Student: A phenylalanine sits in a loop at this site, offering its ring to a binder. The target is a HIT domain-containing protein from Bacteria candidate phyla: MTKNDCLFCKIINNEIPNYRVYEDEEFIAFLDAFPAVEGYTLVVPKKHYRWVWDVENIGRYFEVCQKIAKHYQKVTGDDRVYSMIIGEEVPHAHIRIIPGNDESFNEKFYKFLEATQTKDMLAEDKAKEMLKKFKL

The starting design is an 82-residue minibinder: KRVYVTARMVYDSGKVYLAEGTVEVKDDGSVSRRDADIELTEVDPDVEVEDTEVSSPIYMLLYYSFPRNAGTISSVRVIDLN

Predicted complex (target, then binder):
């Protein structure tokens, strides 16, 4: 897959209007173009990686995310800052940093989290089978 | 207001597409994905599109309409529909 057909690579190269909140040699962070809340931010490696888990200097990637999140705590006066790593739509690694001071968004987010859980406790026999497959 | 946009998009494969459709532009110049209907159609590479002025919101919307595989816009024609 080439970089030129990548939306986030075009943003990195300033081929598309963007609003950068942070930049260094390896990473940029910019405002989401269609934000659900004020300050909704994408943190992106400048090098094209498909998934966050492919990022070579992943430790520094998360340190950059932490720096931004702590700054947003000060800006909003709210210590809640949420994050999601999905990456299904745009095929370039990105981490979402989301100020948690908008209760309308928070309600939707909590309902989503609840919907991703079953009411039933994981049964012991099923857990043992899962461990055979998933245990490192 | 409403505009009709036509963007000539060039991909690394050498294929050319037209990204076109109607976009509603609000009084402050902003756009909504909800009120945009952009379709992508492969065309002959020799097809030309008159390049007119395009606002940043429309330019961004064109790119964000195809997030899985974003071609490079070579020209954009914007027509007021009123």
């Amino acid at each position: 897959m080439t970089k030129n057909d990548c939306l986030f690579c075009k943003i990195i190269n300033n081929e598309i209007p963007n609003y950068r909140v942070y930049e260094d040699e390896e990473f940029i962070a910019f405002l989401d173009a269609f934000p659900a809340v004020e300050g909704y931010t994408l943190v992106v490696p400048k090098k094209h990686y498909r998934w966050v888990w492919d990022v070579e200097n992943i430790g520094r990637y998360f340190e950059v995310c932490q720096k931004i999140a702590k700054h947003y705590q000060k800006v909003t006066g709210d210590d809640r800052v949420y994050s999601m790593i999905i990456g299904e739509e745009v095929p370039h690694a990105h981490i979402r940093i989301i100020p948690g001071n908008d209760e309308s968004f928070n309600e939707k987010f909590y309902k989503f989290l609840e919907a991703t859980q079953t009411k039933d406790m994981l049964a012991e026999d099923k857990a043992k089978e899962m461990l055979k497959k998933f245990k490192l | 207001k409403r505009v009709y946009v036509t963007a000539r998009m060039v991909y690394d494969s050498g294929k050319v597409y037209l990204a076109e459709g109607t976009v509603e532009v609000k009084d402050d110049g902003s756009v909504s994905r909800r009120d945009a209907d952009i379709e992508l159609t492969e065309v002959d590479p020799d097809v030309e599109v008159e390049d007119t002025e395009v606002s940043s919101p429309i330019y961004m919307l064109l790119y964000y309409s195809f997030p899985r595989n974003a071609g490079t816009i070579s020209s954009v024609r914007v027509i007021d529909l009123n």

Tutor: That ring is the target's Phe34. All structures and outcomes here are in silico predictions, with nothing measured. Each candidate makes replacements in the template, the best binder so far, and is compared with it.

Student: What does R33N+L61N+R68D do? Binder Arg33 rests on target Phe34, Leu61 grazes it, and Arg68 hydrogen-bonds to the target's Glu88 backbone beside Glu89.

Tutor: Predicted binding is greatly reduced, with no reliable pose. Aspartate may be repelled by those glutamates, though all three replacements could contribute.

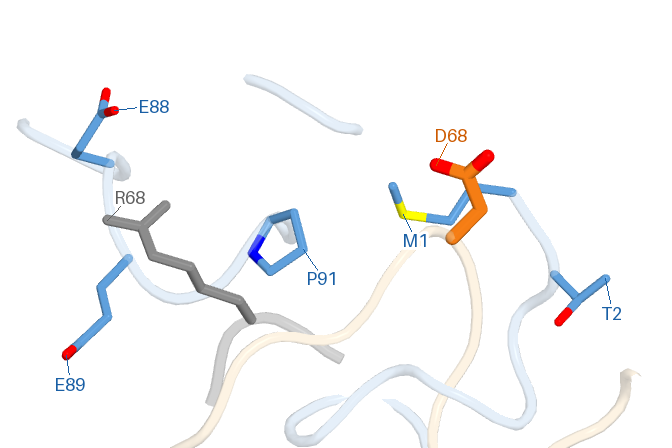
R68D near target Glu88 and Glu89, with the old side chain gray, the new one orange and target residues blue. Dashes in these pictures mark polar contacts in a single prediction; the text follows the consensus of the predictions, so the two can differ.

Student: And R33I+Y64F+A70N? Besides Arg33, this changes Tyr64, against target Leu7, Ala33 and Phe34, and Ala70, which touches target Leu7 and Lys10 and shares a backbone hydrogen bond with Asp5.

Tutor: It ranks far worse, and its placement is uncertain. Asparagine might crowd the close backbone approach at position 70.

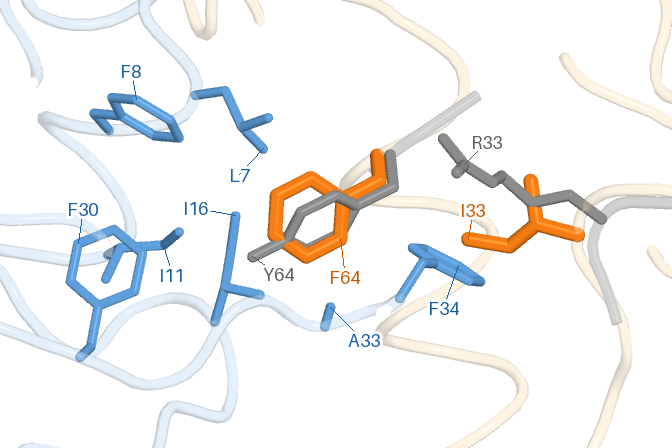
Y64F and R33I near target Leu7, Ala33 and Phe34.

Student: Y11L+Y63I+P67E? Tyr11 contacts target Asp5, Tyr63 covers target Lys10 and Ile16, and Pro67 meets target Glu89.

Tutor: The modelled interface deteriorates sharply, leaving no dependable arrangement. Two rings go and an acid is placed near Glu89; either could hurt.

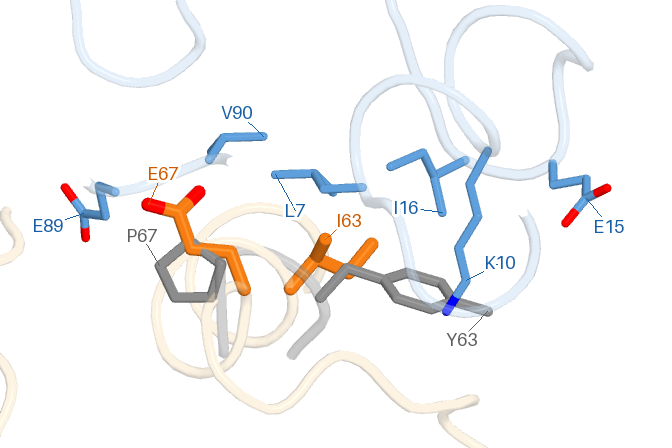
P67E and Y63I near target Lys10, Ile16 and Glu89.

Student: What about Y11T+Y59E+M60Y? Tyr11 lies against target Asp5, while helix residues Tyr59 and Met60 both meet target Pro17.

Tutor: It underperforms badly in silico, without a settled pose. Proline's ring suits nonpolar neighbours, and this may disturb both of them.

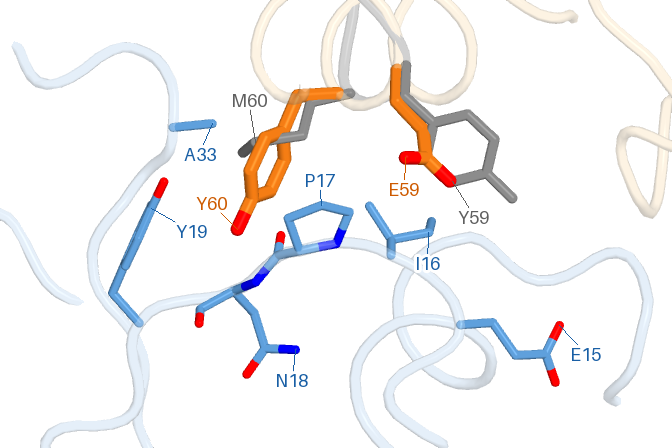
M60Y and Y59E around target Pro17.

Student: L61I+A70K+T72W? Leu61 skims target Phe34, Ala70 nestles by target Asp5 and Leu7, and Thr72 hydrogen-bonds to target Lys10.

Tutor: Predicted affinity is much lower, and no convincing complex forms. Tryptophan lacks threonine's hydroxyl, and lysine may be too long for position 70.

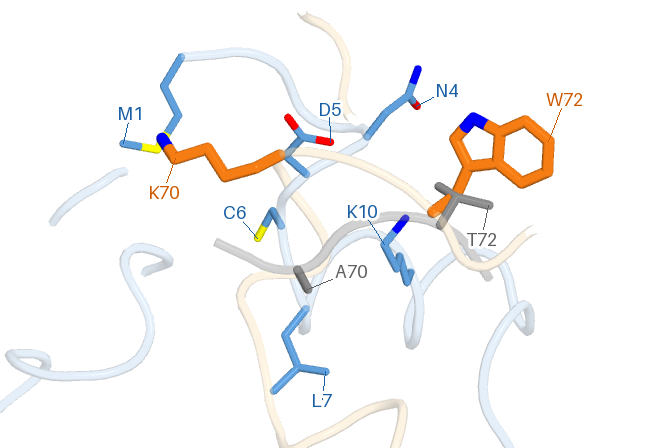
A70K and T72W near target Asp5, Leu7 and Lys10.

Student: D12H+L61F+P67A? Asp12 touches target Asn4 and makes a backbone hydrogen bond to Asp5, close to its like charge. Leu61 borders target Phe34, and Pro67 target Glu89.

Tutor: This ranks far worse, with no trustworthy pose. Any relief from removing the charge may be outweighed by added bulk or a loop loosened without proline.

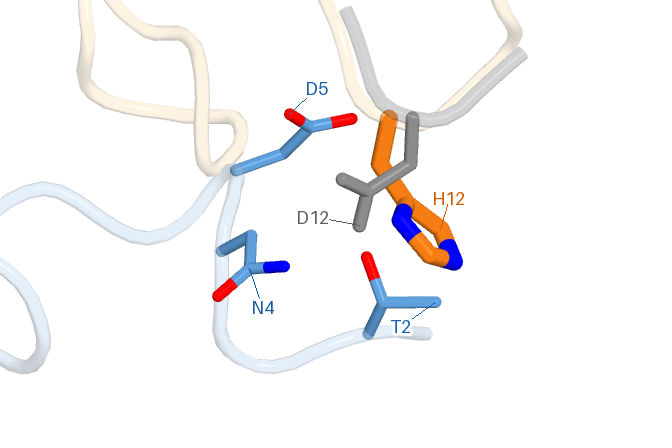
D12H beside target Asn4 and Asp5.

Student: D12S+S56R+N69A? Asp12 again faces target Asp5, which Asn69 only brushes, and Ser56 hardly reaches target Pro17.

Tutor: The modelled interface improves, and this becomes the template. Ser12 keeps the backbone bond and gains another hydrogen bond to Asp5, Arg56 settles against Pro17, and Ala69 stays marginal. Trading repulsion for a hydrogen bond plausibly helps, but so might the longer reach at 56.

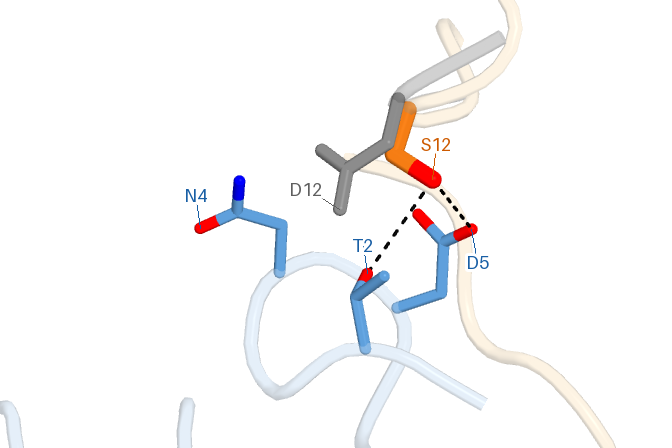
D12S beside target Asn4 and Asp5.

Student: Then Y11L+S12T+R68K? Tyr11 and Ser12 engage target Asp5, and Arg68 engages target Glu88 and Glu89.

Tutor: Predicted binding is strongly reduced. Leu11 and Thr12 still contact Asp5, with the hydrogen bonds intact. Lys68 keeps the Glu88 backbone bond but no longer lies against Glu89. Arginine's broad tip may matter, though so small a contact change hardly explains the drop.

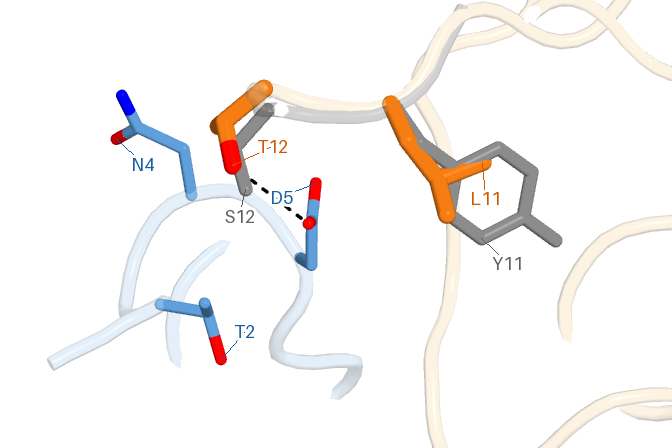
S12T and Y11L near target Asn4 and Asp5.

Student: Y11H+R56M+Y59W? Tyr11 sits on target Asp5, and Arg56 and Tyr59 on target Pro17.

Tutor: It ranks much worse and cannot be placed confidently. Keeping rings at 11 and 59 is not enough here; perhaps their shapes matter, or the charge at 56.

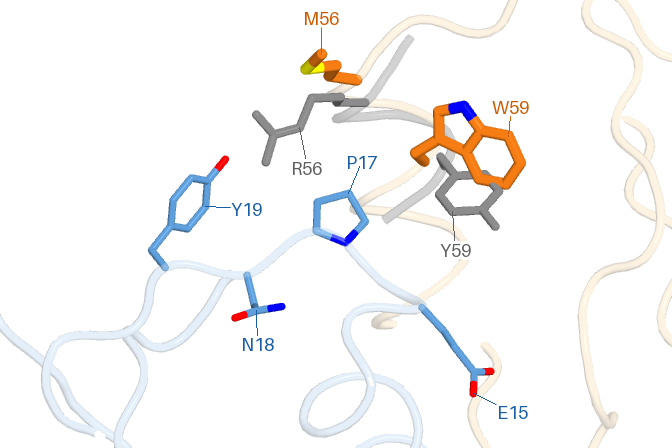
R56M and Y59W near target Pro17.

Student: L61V+Y64H+R68Y? Leu61 grazes target Phe34, Tyr64 spans target Leu7, Ala33 and Phe34, and Arg68 bonds to the target's Glu88 backbone.

Tutor: The modelled interface deteriorates greatly. Val61 now rests on Phe34, and His64 keeps tyrosine's partners. Tyr68 touches Glu89 but loses the Glu88 bond. That loss, or polar histidine on a greasy patch, could be responsible.

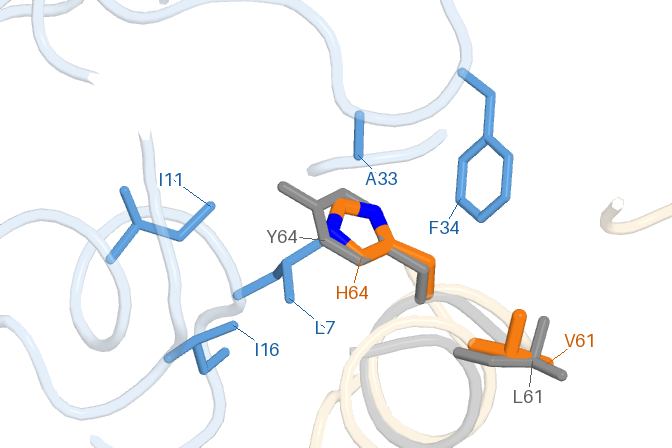
Y64H and L61V near target Leu7, Ala33 and Phe34.

Student: R56Q+Y64F+A70K? Arg56 meets target Pro17, Tyr64 the target's Phe34 patch, and Ala70 the target's Asp5 backbone.

Tutor: Predicted affinity is far lower, with the pose unresolved. Lysine at 70 might seem attractive near Asp5, but it could also crowd the target's positive Lys10.

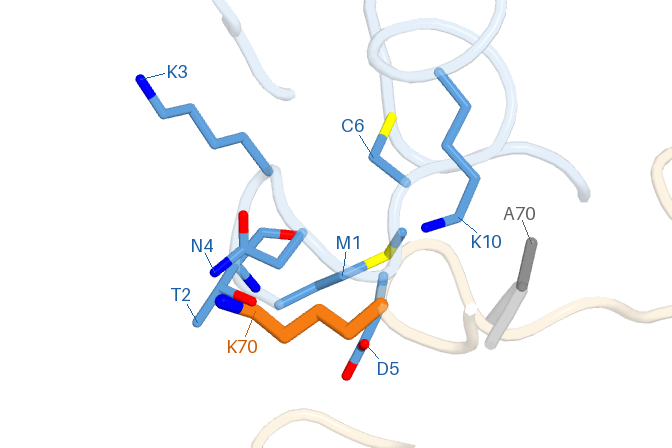
A70K near target Asp5 and Lys10.

Student: R56I+P67M+A70N? The old residues touch target Pro17, Glu89 and the Asp5 region, respectively.

Tutor: In silico it underperforms heavily, with no credible placement. Removing proline while enlarging alanine may distort the binder loop carrying both.

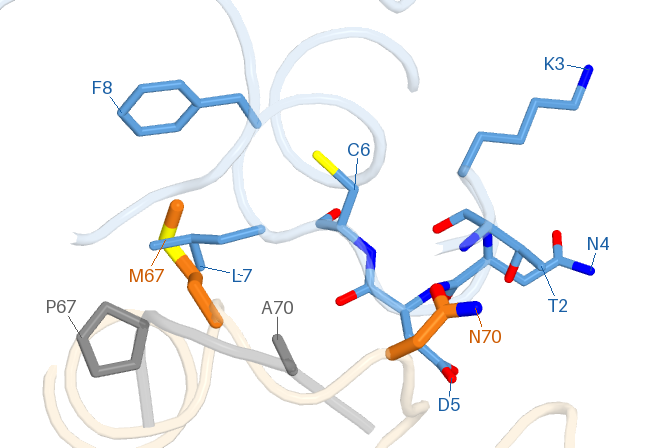
A70N and P67M near target Asp5 and Leu7.

Student: M60K+Y63L+Y64F? These helix positions contact the target at Pro17, at Lys10 and Ile16, and around Phe34.

Tutor: It ranks far worse, again lacking a firm pose. A new charge and a lost ring may spoil this largely nonpolar face. Y64F never appears alone, so the value of tyrosine's hydroxyl stays unclear.

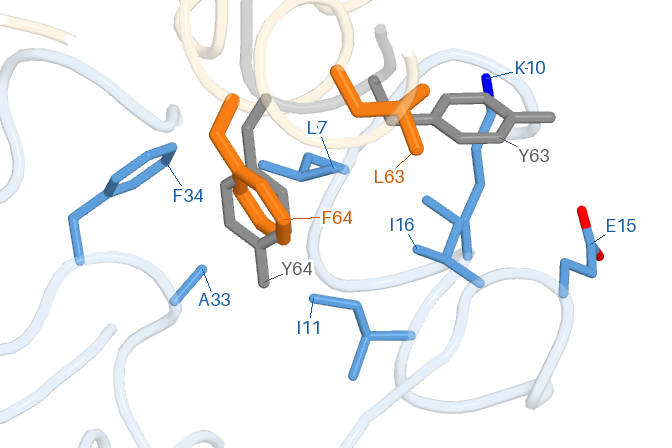
Y64F and Y63L near target Leu7, Ile16 and Phe34.

Student: R33K+R56K+A69K? Arg33 leans on target Phe34 and Arg56 on target Pro17, while Ala69 scarcely meets target Asp5.

Tutor: Predicted binding is improved, and all three lysines enter the template. Lys33 and Lys56 keep their partners, and Lys69 now lies against Asp5. A longer, positive side chain beside that acid is a reasonable explanation, although its effect is not isolated.

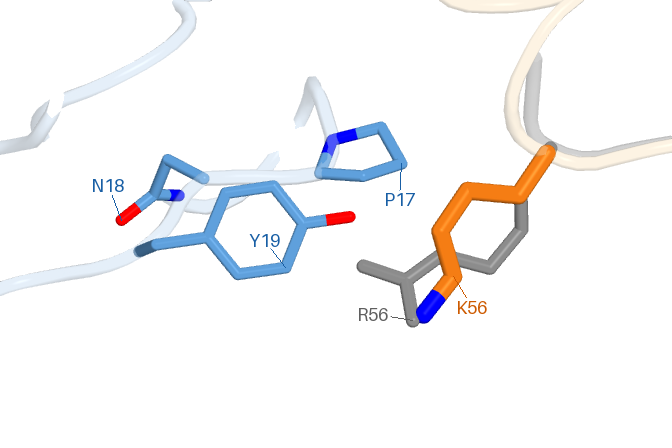
R56K beside target Pro17.

Student: K33M+Y64H+A70Y? Lys33 and Tyr64 share target Phe34, and Ala70 adjoins target Asp5, Leu7 and Lys10.

Tutor: The modelled interface deteriorates severely, and no pose is reliable. Tyrosine may not fit where alanine did, and histidine offers less nonpolar surface at 64.

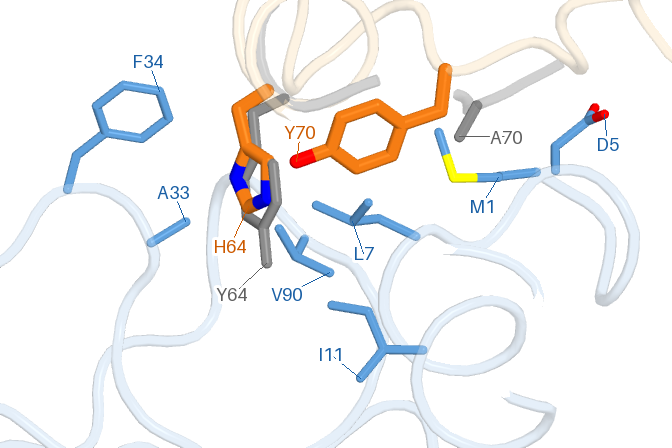
A70Y and Y64H near target Asp5, Leu7 and Phe34.

Student: Y63F+Y64M+R68W? The tyrosines cover the target's Ile16 and Phe34 patches, and Arg68 engages target Glu88 and Glu89.

Tutor: Predicted affinity is much lower. Phe63 retains Lys10 and Ile16, but Met64 loses Ala33. Trp68 forfeits the Glu88 bond and merely brushes target Met1, Glu89 and Pro91, suggesting that bulk cannot substitute for arginine's hydrogen bond.

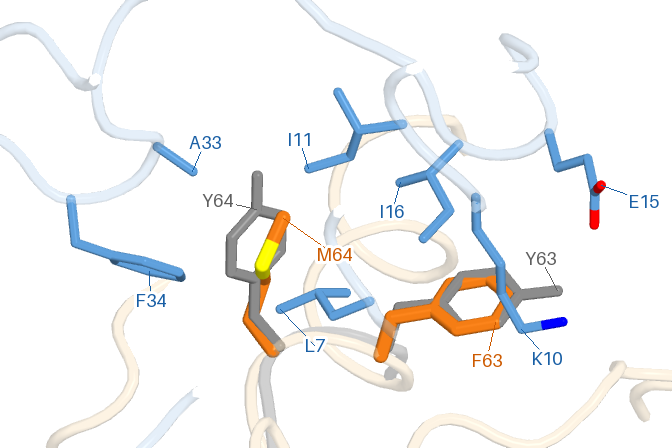
Y64M and Y63F near target Lys10, Ile16, Ala33 and Phe34.

Student: S12I+Y64A+R68K? Ser12 hydrogen-bonds to target Asp5, Tyr64 covers target Leu7 through its ring, and Arg68 bonds to the target's Glu88 backbone.

Tutor: It ranks far worse, with no secure placement. Isoleucine has no hydroxyl, and alanine probably leaves a gap over Leu7, Ala33 and Phe34.

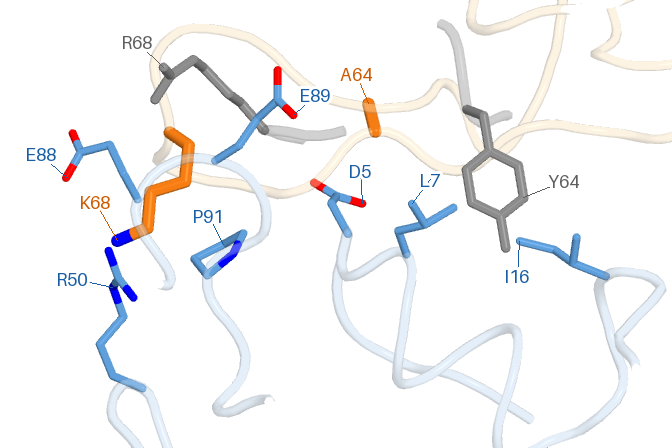
Y64A and R68K near target Leu7, Glu88 and Glu89.

Student: Y11D+K33I+K69Q? Tyr11 and Lys69 both contact target Asp5, and Lys33 contacts target Phe34.

Tutor: Predicted binding is greatly reduced. Asp11 brings a like charge near Asp5, Gln69 barely reaches it, and Ile33 stays on Phe34. Elsewhere, binder Ala70 loses target Lys10, while Pro67 gains target Val90 and Arg68 adds a Glu88 salt bridge and a Glu89 backbone bond. Poorer charge matching at Asp5 may outweigh those gains.

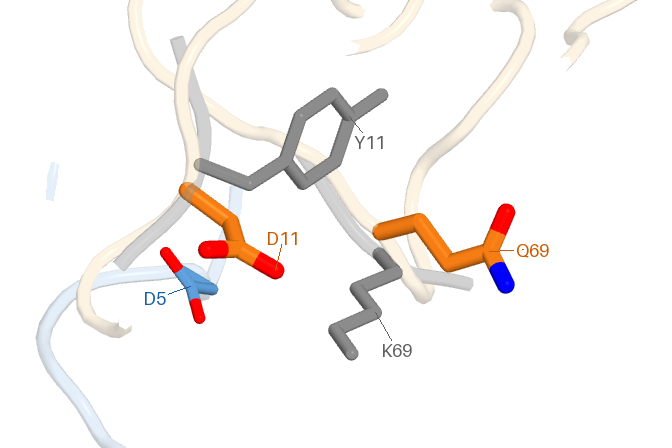
Y11D and K69Q around target Asp5.

Student: Y59E+K69Q+S74A? Tyr59 rests on target Pro17, Lys69 on target Asp5, and Ser74 has no steady partner.

Tutor: It underperforms by a wide margin in silico. Glu59 still meets Pro17, Gln69 touches and hydrogen-bonds to Asp5, and Ala74 has no steady contact either. The contacts don't explain this; losing the ring at 59 or the positive charge at 69 might.

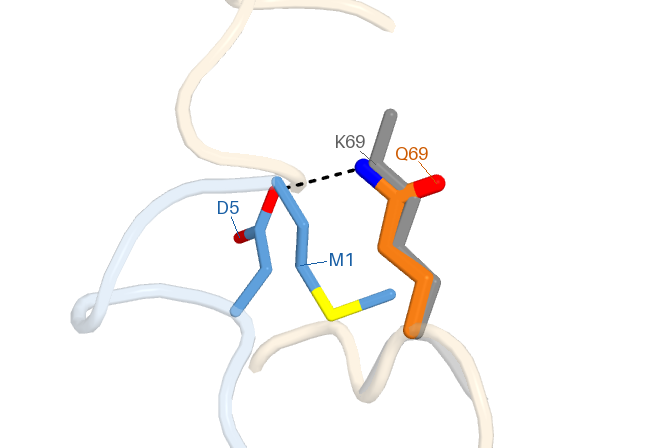
K69Q near target Met1 and Asp5.

Student: Which design comes out best overall?

Tutor: The one carrying D12S+R33K+S56K+N69K, which ranks far better than the start and has a confidently predicted interface: KRVYVTARMVYSSGKVYLAEGTVEVKDDGSVSKRDADIELTEVDPDVEVEDTEVSKPIYMLLYYSFPRKAGTISSVRVIDLN

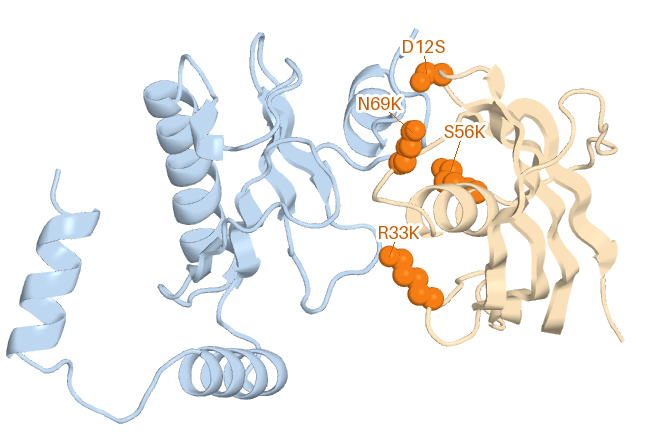
The final complex, with the target pale blue, the binder pale orange and side chains changed from the start as orange spheres.

Student: So what does this target want from a binder?

Tutor: Replacements always come in groups, so each preference is an inference. The predictions favor an aromatic, largely nonpolar helix face: binder Tyr59 and Met60 on target Pro17, Tyr63 on Lys10 and Ile16, and Tyr64 on Leu7, Ala33 and Phe34. Long, positive side chains suit binder positions 33 and 56 alongside it.

Around target Asp5, they favor binder Tyr11, a small hydrogen-bonding serine at 12 and lysine at 69. Binder Ala70 allows a close backbone pairing there, and Thr72 supplies a hydrogen bond to target Lys10. Binder Pro67 and Arg68 suit the target's Glu88 and Glu89 loop.

They disfavor acids facing Asp5 or those glutamates, larger residues at 70, and giving up the interface tyrosines or Arg68, even for similar side chains.